Reading the interface of a minibinder for a Suppressor of fused domain protein

The binder covers a surface made of a strand, neighbouring loops and two helical patches, with both nonpolar and charged side chains. This surface belongs to the target, a Suppressor of fused domain protein from Fournierella.

Target sequence: MGFLDGLLGASKRDTLPSGVTVRHFRTAYKDRLLAHFDAAFPGRETLLWDDADTGIELAVMKPTEAEPFYVAYTIGMSAEPMNLDDMPKNRQYEWLRWAELVMYLPGDWPVDESRWPEHLNDPEDKPAAWPLRLLRLLAQVPRKGNTWLGAGHSIPNGAPPHPYAEGCPFTGAVLFLPGEKNGPKPLEAVKLGAARRLMLYIVVPVHPEEMRLKLDNGAEALEEKLRALPGGAGFVTDDRRPSVAKSEEA

Starting binder, 67 residues: SYEERLRQLLRYLRRLIRRLRRRGFIVEFFRDRYGRPVIRYFNGERWRTILAQVFRDDGLFVVIIDD

In silico complex, binder last:
């Protein structure tokens, strides 16, 4: 029995509580993901950016006057389960295997609708495109790394870390549960059935000293300081956002 | 090449280990069953895991997992 056959093992795959295979999820649940975000952020037009090579589509919901921020999210990370082997077996909950990533951008982020989505592939648009490219890159990490992403995880931009674009102050990102307080608006996990859900994690680019705070004191310490910024601003990817960790340096 | 990126990653991880030890943390370094570098460190309250990888087609990733 080959690796794919083992994963898809006809009787075991067909009898999983979710009733979902990798292929079945992509065809059956994309519309539910879209509907979830439409309900959470009503009245918005959505720009789509597919990529057949990665299988990670991006959705970018345009700001409104009342809610002047973009909502970007991935479609396709959750088509394959993540590997939870790095966790103790008694904490390897099935619902942790399925996730999509979310990023908020300020309403004045330079999205060029007239050239959508082609401007995002143009090397000259890297300063505008880097947050969306980061989302697509991170969504591939569990598959390519045979690992998982979850709340409190962080990914430096390289080793050693470097800025995402010229002039960008951020050199890495940390993932948070959105919940009630981690963003400009509450956002819940996607319910897929009575006992099934799809986790959502907010990707927050951070300053080098914020990453050091997270390494030293844990994600909760950083989370608390980000929450202190008004209106969820600590969880919006704004390259003008000041560091919340400056007072932690000796 | 892959080997050059791996050497670059290991140099970065050695610097990171030194910083964590200067902070007074207990630091363990090993390879997991897939040969991936792993740092575990204890800050006095919790163990944390740094999993690091070089991807042959995409460069390198470091994922820091809070326990």
């Amino acid at each position: 029995m080959g690796f794919l056959d083992g994963l898809l093992g006809a009787s075991k795959r067909d009898t999983l509580p979710s009733g979902v295979t990798v292929r079945h999820f992509r065809t059956a649940y994309k519309d539910r993901l879209l509907a979830h975000f439409d309900a959470a952020f009503p009245g918005r037009e959505t720009l789509l950016w597919d990529d057949a090579d990665t299988g990670i589509e991006l959705a970018v919901m345009k700001p409104t006057e009342a809610e002047p921020f973009y909502v970007a999210y991935t479609i396709g990370m959750s088509a394959e389960p993540m590997n939870l082997d790095d966790m103790p077996k008694n904490r390897q909950y099935e619902w942790l295997r399925w996730a999509e990533l979310v990023m908020y951008l300020p309403g004045d982020w330079p999205v060029d609708e007239s050239r959508w989505p082609e401007h995002l592939n143009d090397p000259e648009d890297k300063p505008a495109a880097w947050p969306l490219r980061l989302l697509r890159l991170l969504a591939q990490v569990p598959r390519k790394g045979n690992t998982w992403l979850g709340a409190g995880h962080s990914i430096p931009n390289g080793a050693p870390p470097h800025p995402y674009a010229e002039g960008c102050p951020f050199t890495g990102a940390v993932l948070f549960l959105p919940g009630e307080k981690n963003g400009p608006k509450p956002l819940e996990a996607v319910k897929l059935g009575a006992a099934r859900r799809l986790m959502l994690y907010i990707v927050v680019p951070v300053h080098p000293e914020e990453m050091r705070l997270k390494l030293d004191n844990g994600a909760e310490a950083l989370e608390e300081k980000l929450r202190a910024l008004p209106g969820g601003a600590g969880f919006v990817t704004d390259d003008r956002r000041p560091s919340v960790a400056k007072s932690e340096e000796a | 090449s892959y080997e050059e990126r791996l050497r670059q990653l290991l140099r970065y991880l050695r610097r990171l280990i030194r910083r964590l030890r200067r902070r007074g943390f207990i630091v363990e370094f090993f390879r997991d069953r897939y040969g991936r570098p792993v740092i575990r460190y204890f800050n006095g309250e919790r163990w944390r895991t740094i999993l690091a990888q070089v991807f042959r087609d995409d460069g390198l990733f470091v994922v820091i997992i809070d326990d």

The binder's first helix runs from the target's Ala159, Pro160 and Pro161 loop to the target helix bearing Arg212, Leu215 and Asp216. Its fourth strand pairs with the target's backbone at Ser154.

All structures and binding outcomes here are computed, not measured. Each round edits the incumbent, the best binder so far.

Problem 1. Is the Q8Y+R46N variant a weaker or stronger partner for the target?

Solution. Weaker, the prediction says. Binder Gln8, in the helix, hydrogen-bonds to the backbone of target Ala159. Tyr8 instead lies against the target's proline loop, and binder Tyr12 loses its place there. In a binder loop, Asn46 gives up arginine's salt bridge to target Glu220. The start remains the incumbent.

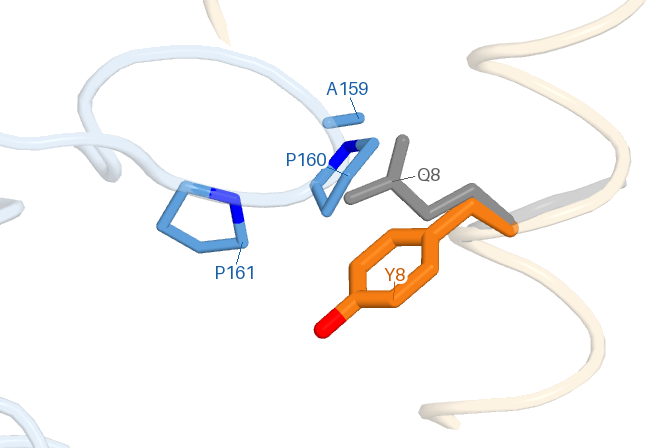
Q8Y beside target Ala159, Pro160 and Pro161, with the old binder laid onto the new pose, the old side chain gray, the new orange and target residues blue. In every panel, a dashed line is a polar contact in that particular model; some don't hold up in repeat predictions, and the text doesn't count them.

Problem 2. Determine whether R23Y+R36S retains, exceeds or falls short of the incumbent's binding.

Solution. It is predicted to fall far short. In the incumbent, binder Arg23 in the helix pairs with target Asp216, while binder Arg36 in the second strand pairs with target Asp86 and hydrogen-bonds to nearby backbone. The variant cannot be placed reliably. Losing these charge pairs is a plausible cause, though neither edit is isolated.

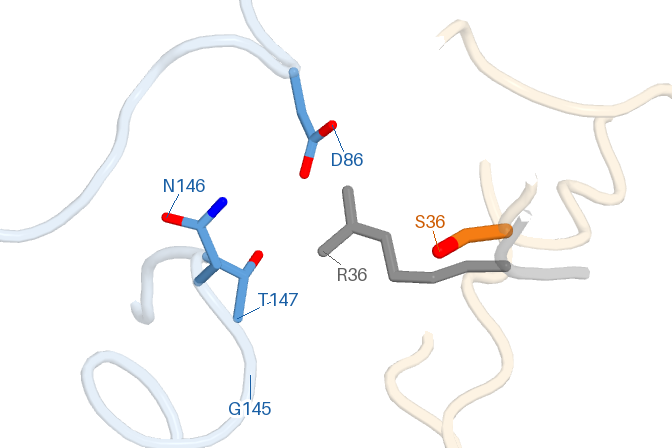
R36S near target Asp86, Gly145 and Asn146, with the variant laid onto the earlier design's pose.

Problem 3. True or false: R46N alone changes binding very little.

Solution. False; predicted binding improves, and R46N is carried forward. Binder Asn46 finds no lasting partner to replace target Glu220, but binder Asp66 no longer sits near that same acid. Less repulsion may outweigh the lost salt bridge. This also points to Q8Y as the liability in round 1.

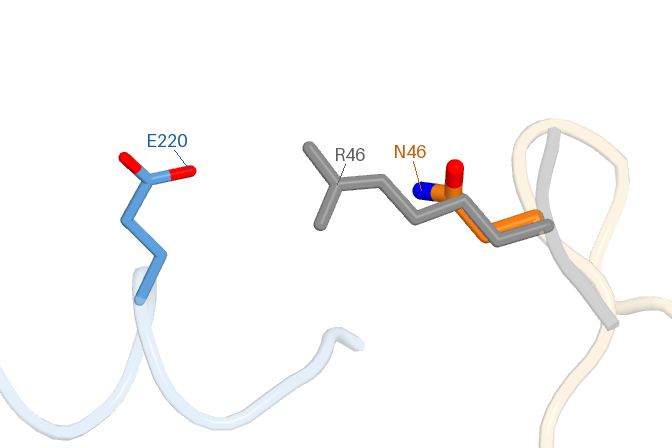
R46N with target Glu220.

Problem 4. Does Q53F+V62F make a weaker or stronger partner than the new incumbent?

Solution. Weaker, as modelled. In the binder's third strand, Phe53 still touches target Gly145 but cannot make glutamine's hydrogen bond to its backbone. In the fourth, Phe62 reaches target Pro156 and Ala159, where valine only grazes the target strand. Binder Gln8, Tyr41 and Phe55 all lose contacts, suggesting that added bulk disturbs the fit.

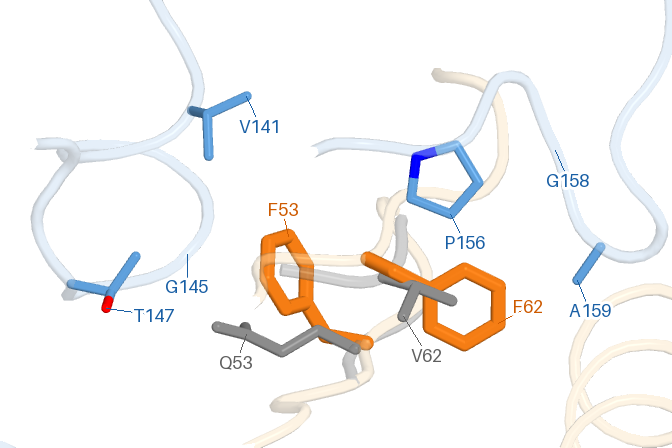
Q53F+V62F among target Val141, Gly145, Pro156 and Ala159.

Problem 5. Decide whether R19K+R23K matches, exceeds or falls short of the incumbent.

Solution. Its computed binding falls short. On the binder helix, Lys23 preserves the salt bridge to target Asp216. Binder Lys19 loses both its own bridge and its packing against target Arg212, yet stays near that positive charge. Lysine is shorter than arginine and seems to keep the repulsion without the compensation.

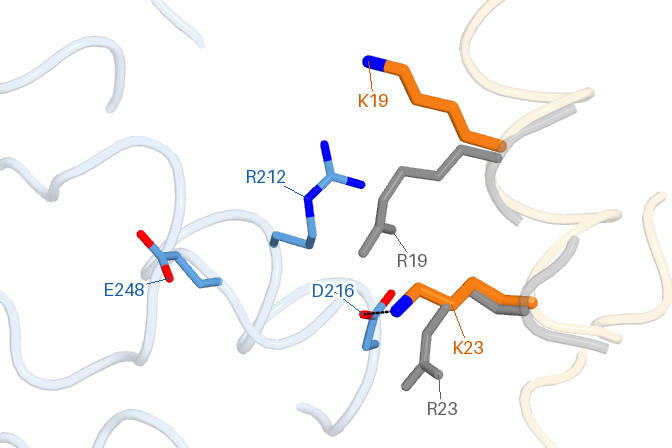
R19K+R23K with target Arg212 and Asp216.

Problem 6. True or false: Q8W+F25Y makes little difference to binding.

Solution. False; predicted binding deteriorates sharply. The binder shifts, its Trp8 occupies the target's proline loop, and its Tyr12 is displaced as in round 1. A large ring at position 8 apparently competes for that surface. Binder Tyr25, in a loop, also loses most of phenylalanine's contact with target Asp216 and may share the blame.

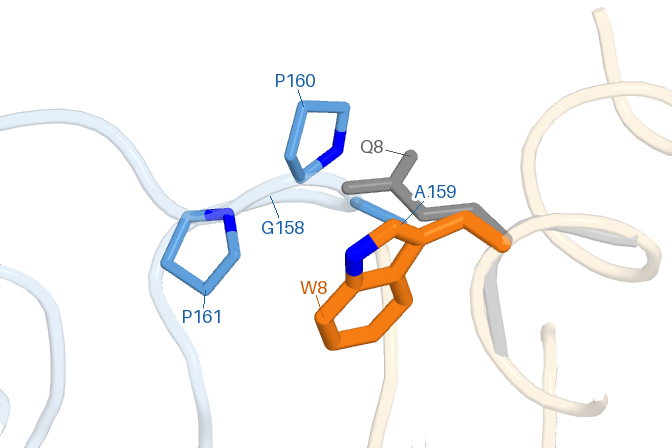
Q8W beside target Ala159, Pro160 and Pro161, with the old binder laid onto the new pose.

Problem 7. Is the Q53F variant a weaker or stronger partner?

Solution. Apparently neither, by prediction, so the incumbent stays. Binder Phe53 rests on target Gly145 without the hydrogen bond, and binder Gln8 and Asn43 lose their bonds to target backbone at little net cost. That implicates V62F in round 4.

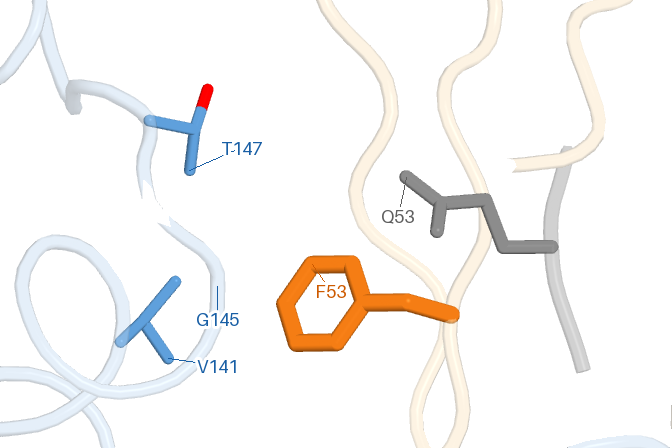
Q53F near target Val141, Gly145 and Thr147.

Problem 8. Determine whether Y12R retains, exceeds or falls short of the incumbent's binding.

Solution. It falls far short in the prediction. Binder Tyr12 lays its ring against target Ala159, Pro160 and Pro161; with arginine there, no dependable arrangement emerges. Aromatic faces pack well on proline, and a flexible, charged chain is probably a poor substitute.

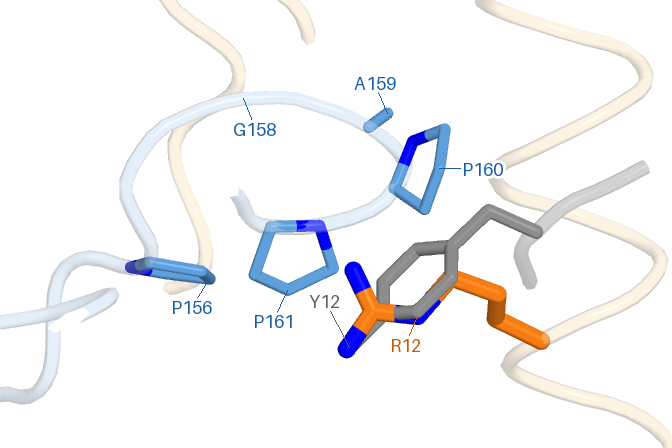
Y12R with target Ala159, Pro160 and Pro161.

Problem 9. True or false: Q8N+L51F leaves binding nearly unchanged.

Solution. False; modelled binding deteriorates. The shorter binder Asn8 hardly reaches target Ala159 and loses the hydrogen bond. In the binder's third strand, Phe51 presses against target Asp86, which leucine only brushes. A nonpolar ring may suit that acid poorly, but either edit could be responsible.

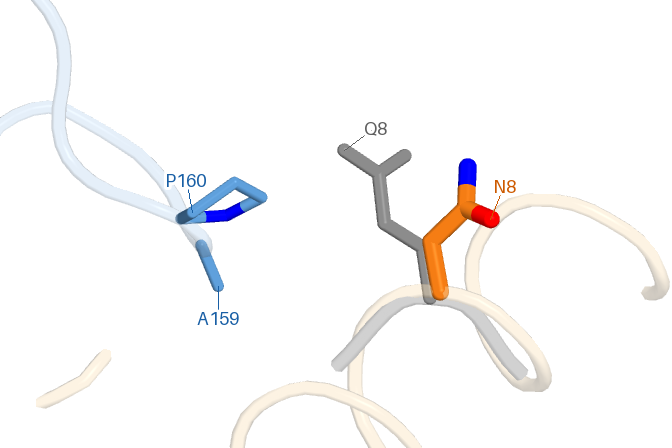
Q8N beside target Ala159 and Pro160.

Problem 10. Is L20K+R36H a weaker or stronger partner?

Solution. Much weaker, the prediction suggests, and its placement is uncertain. L20K puts charge at a nonpolar helix position that scarcely meets target Asp216. R36H replaces the partner of target Asp86 with a shorter, mostly neutral side chain. Both variants lacking binder Arg36 fare badly, although each carries another edit.

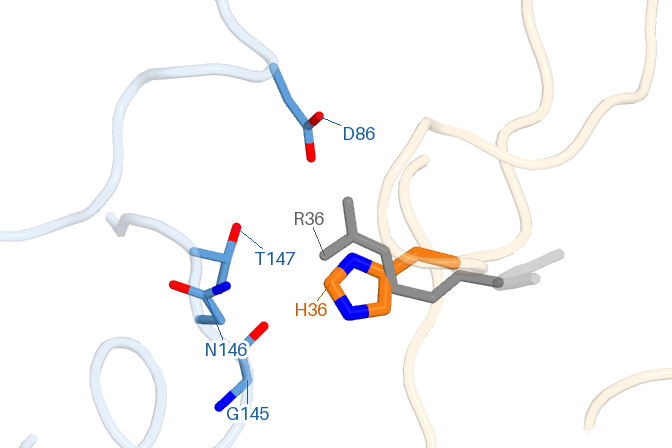
R36H near target Asp86, Gly145 and Asn146.

Problem 11. Work out whether I65N matches, exceeds or falls short of the incumbent.

Solution. Expected binding falls short. Binder Asn65, in the fourth strand, gains packing and a hydrogen bond with target His153, which isoleucine only skims. These gains do not explain the result. Asparagine's lower preference for strands may contribute.

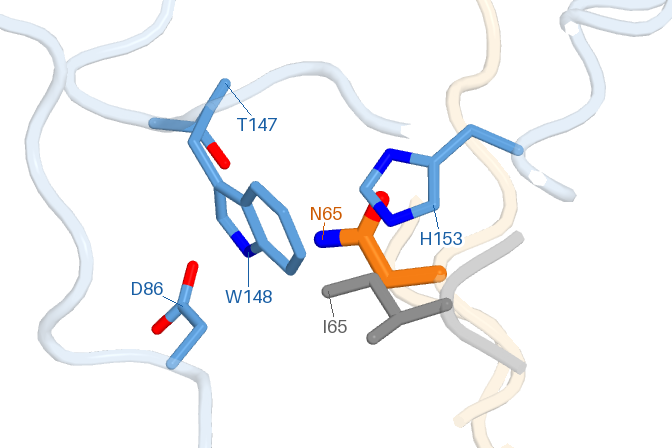
I65N with target Trp148 and His153.

Problem 12. True or false: L16I+F61Y changes binding very little.

Solution. False; computed binding deteriorates greatly. Ile16 in the binder helix loses leucine's faint touch on target Leu215, and neither ring at binder position 61, in the fourth strand, holds a steady contact. Binder Gln8 loses its hydrogen bond, but round 7 tolerates that. The contacts leave this drop unexplained.

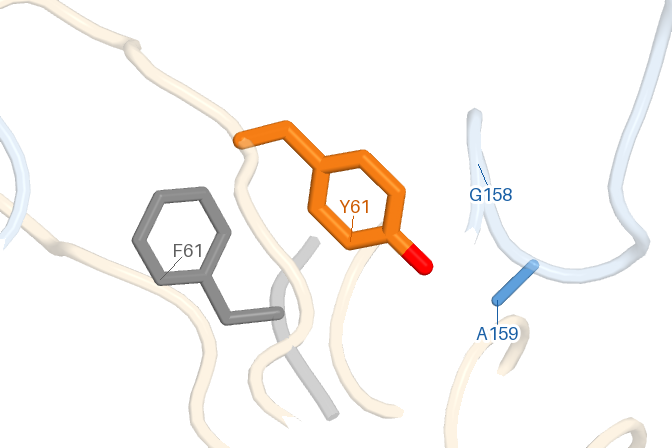
F61Y near target Gly158 and Ala159, with the old binder laid onto the new pose.

Problem 13. Does F55Q+V62P make a weaker or stronger partner?

Solution. Weaker, as predicted. In the binder's third strand, Phe55 covers target Val141, Lys144 and Gly145, whereas Gln55 keeps only the lysine. Binder Pro62 reaches target Val141, but proline lacks the backbone hydrogen used in strand pairing. Lost nonpolar cover and a disturbed strand are both plausible costs.

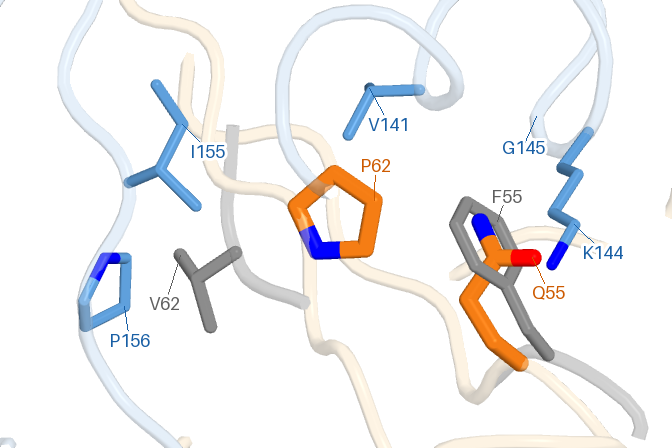
F55Q+V62P among target Val141, Lys144, Gly145 and Pro156.

Problem 14. Determine whether R19Y+L60R retains, exceeds or falls short of the incumbent's binding.

Solution. It is predicted to exceed it, and both edits are kept. Binder Tyr19 lies against target Arg212 and Leu215 and hydrogen-bonds to target Asp216. Unlike lysine in round 5, it removes the repulsion while preserving packing and a polar link, which may explain the gain. Binder Arg60, in the fourth strand, newly touches target Leu137 and may also help.

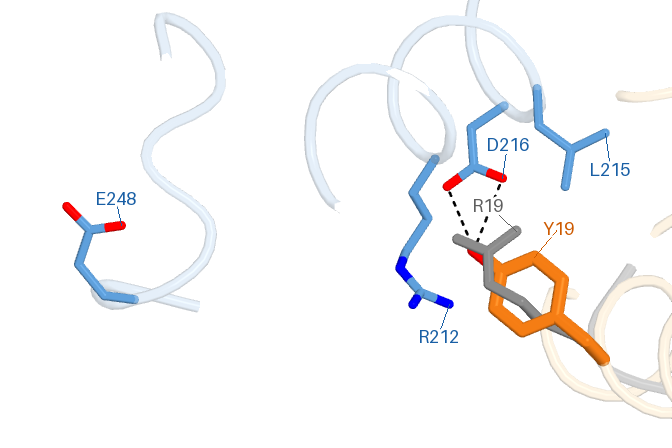
R19Y with target Arg212, Leu215 and Asp216.

Problem 15. True or false: F61I+D67N makes little difference to the incumbent's binding.

Solution. False; modelled binding improves, and both edits are kept. Binder Ile61 gives up most of the ring's contact with target Ala159. At the binder's end, Asn67 loses a salt bridge to target Lys214, but touches target Gly152 and pairs backbone to backbone with target Ala219. Binder Tyr34 and Arg36 gain hydrogen bonds to target Asp85 and Asn146, respectively. The interface may settle better overall, though neither edit can be credited alone.

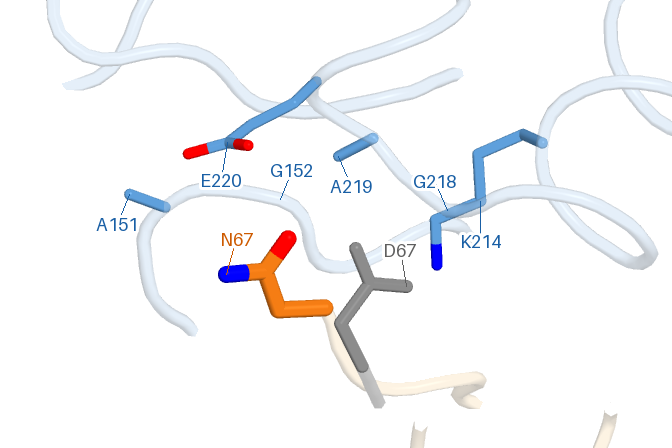
D67N among target Gly152, Lys214 and Ala219.

The best design overall is R19Y+R46N+L60R+F61I+D67N, with a confidently modelled interface and predicted binding far better than the start's.

Final sequence: SYEERLRQLLRYLRRLIRYLRRRGFIVEFFRDRYGRPVIRYFNGENWRTILAQVFRDDGRIVVIIDN

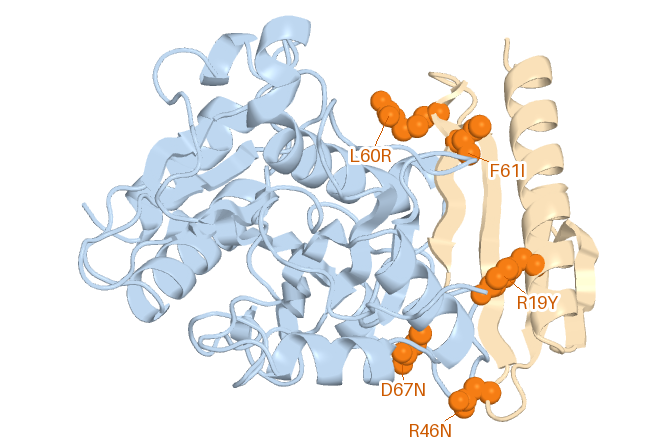
The whole final complex, with the target pale blue, the binder pale orange and side chains that differ from the start as orange spheres.

On the binder helix, the predictions favor Tyr12 against the target's proline loop, with glutamine at position 8 leaving it room. Around target Leu215 and Asp216, they favor tyrosine at binder position 19, supported by Leu20, Phe25 and a positive charge at 23. Binder Arg36 appears to suit target Asp86, and binder Phe55 the patch around target Val141, though these preferences come from paired edits.

Along the binder's fourth strand, the favored design keeps Val62 and Ile65, both nonpolar strand formers, and it has neutral asparagines in the loops at 46 and 67. The predictions argue against large rings at binder positions 8 and 62, arginine at 12 and asparagine at 65, and more tentatively against lysine at 19 and proline at 62.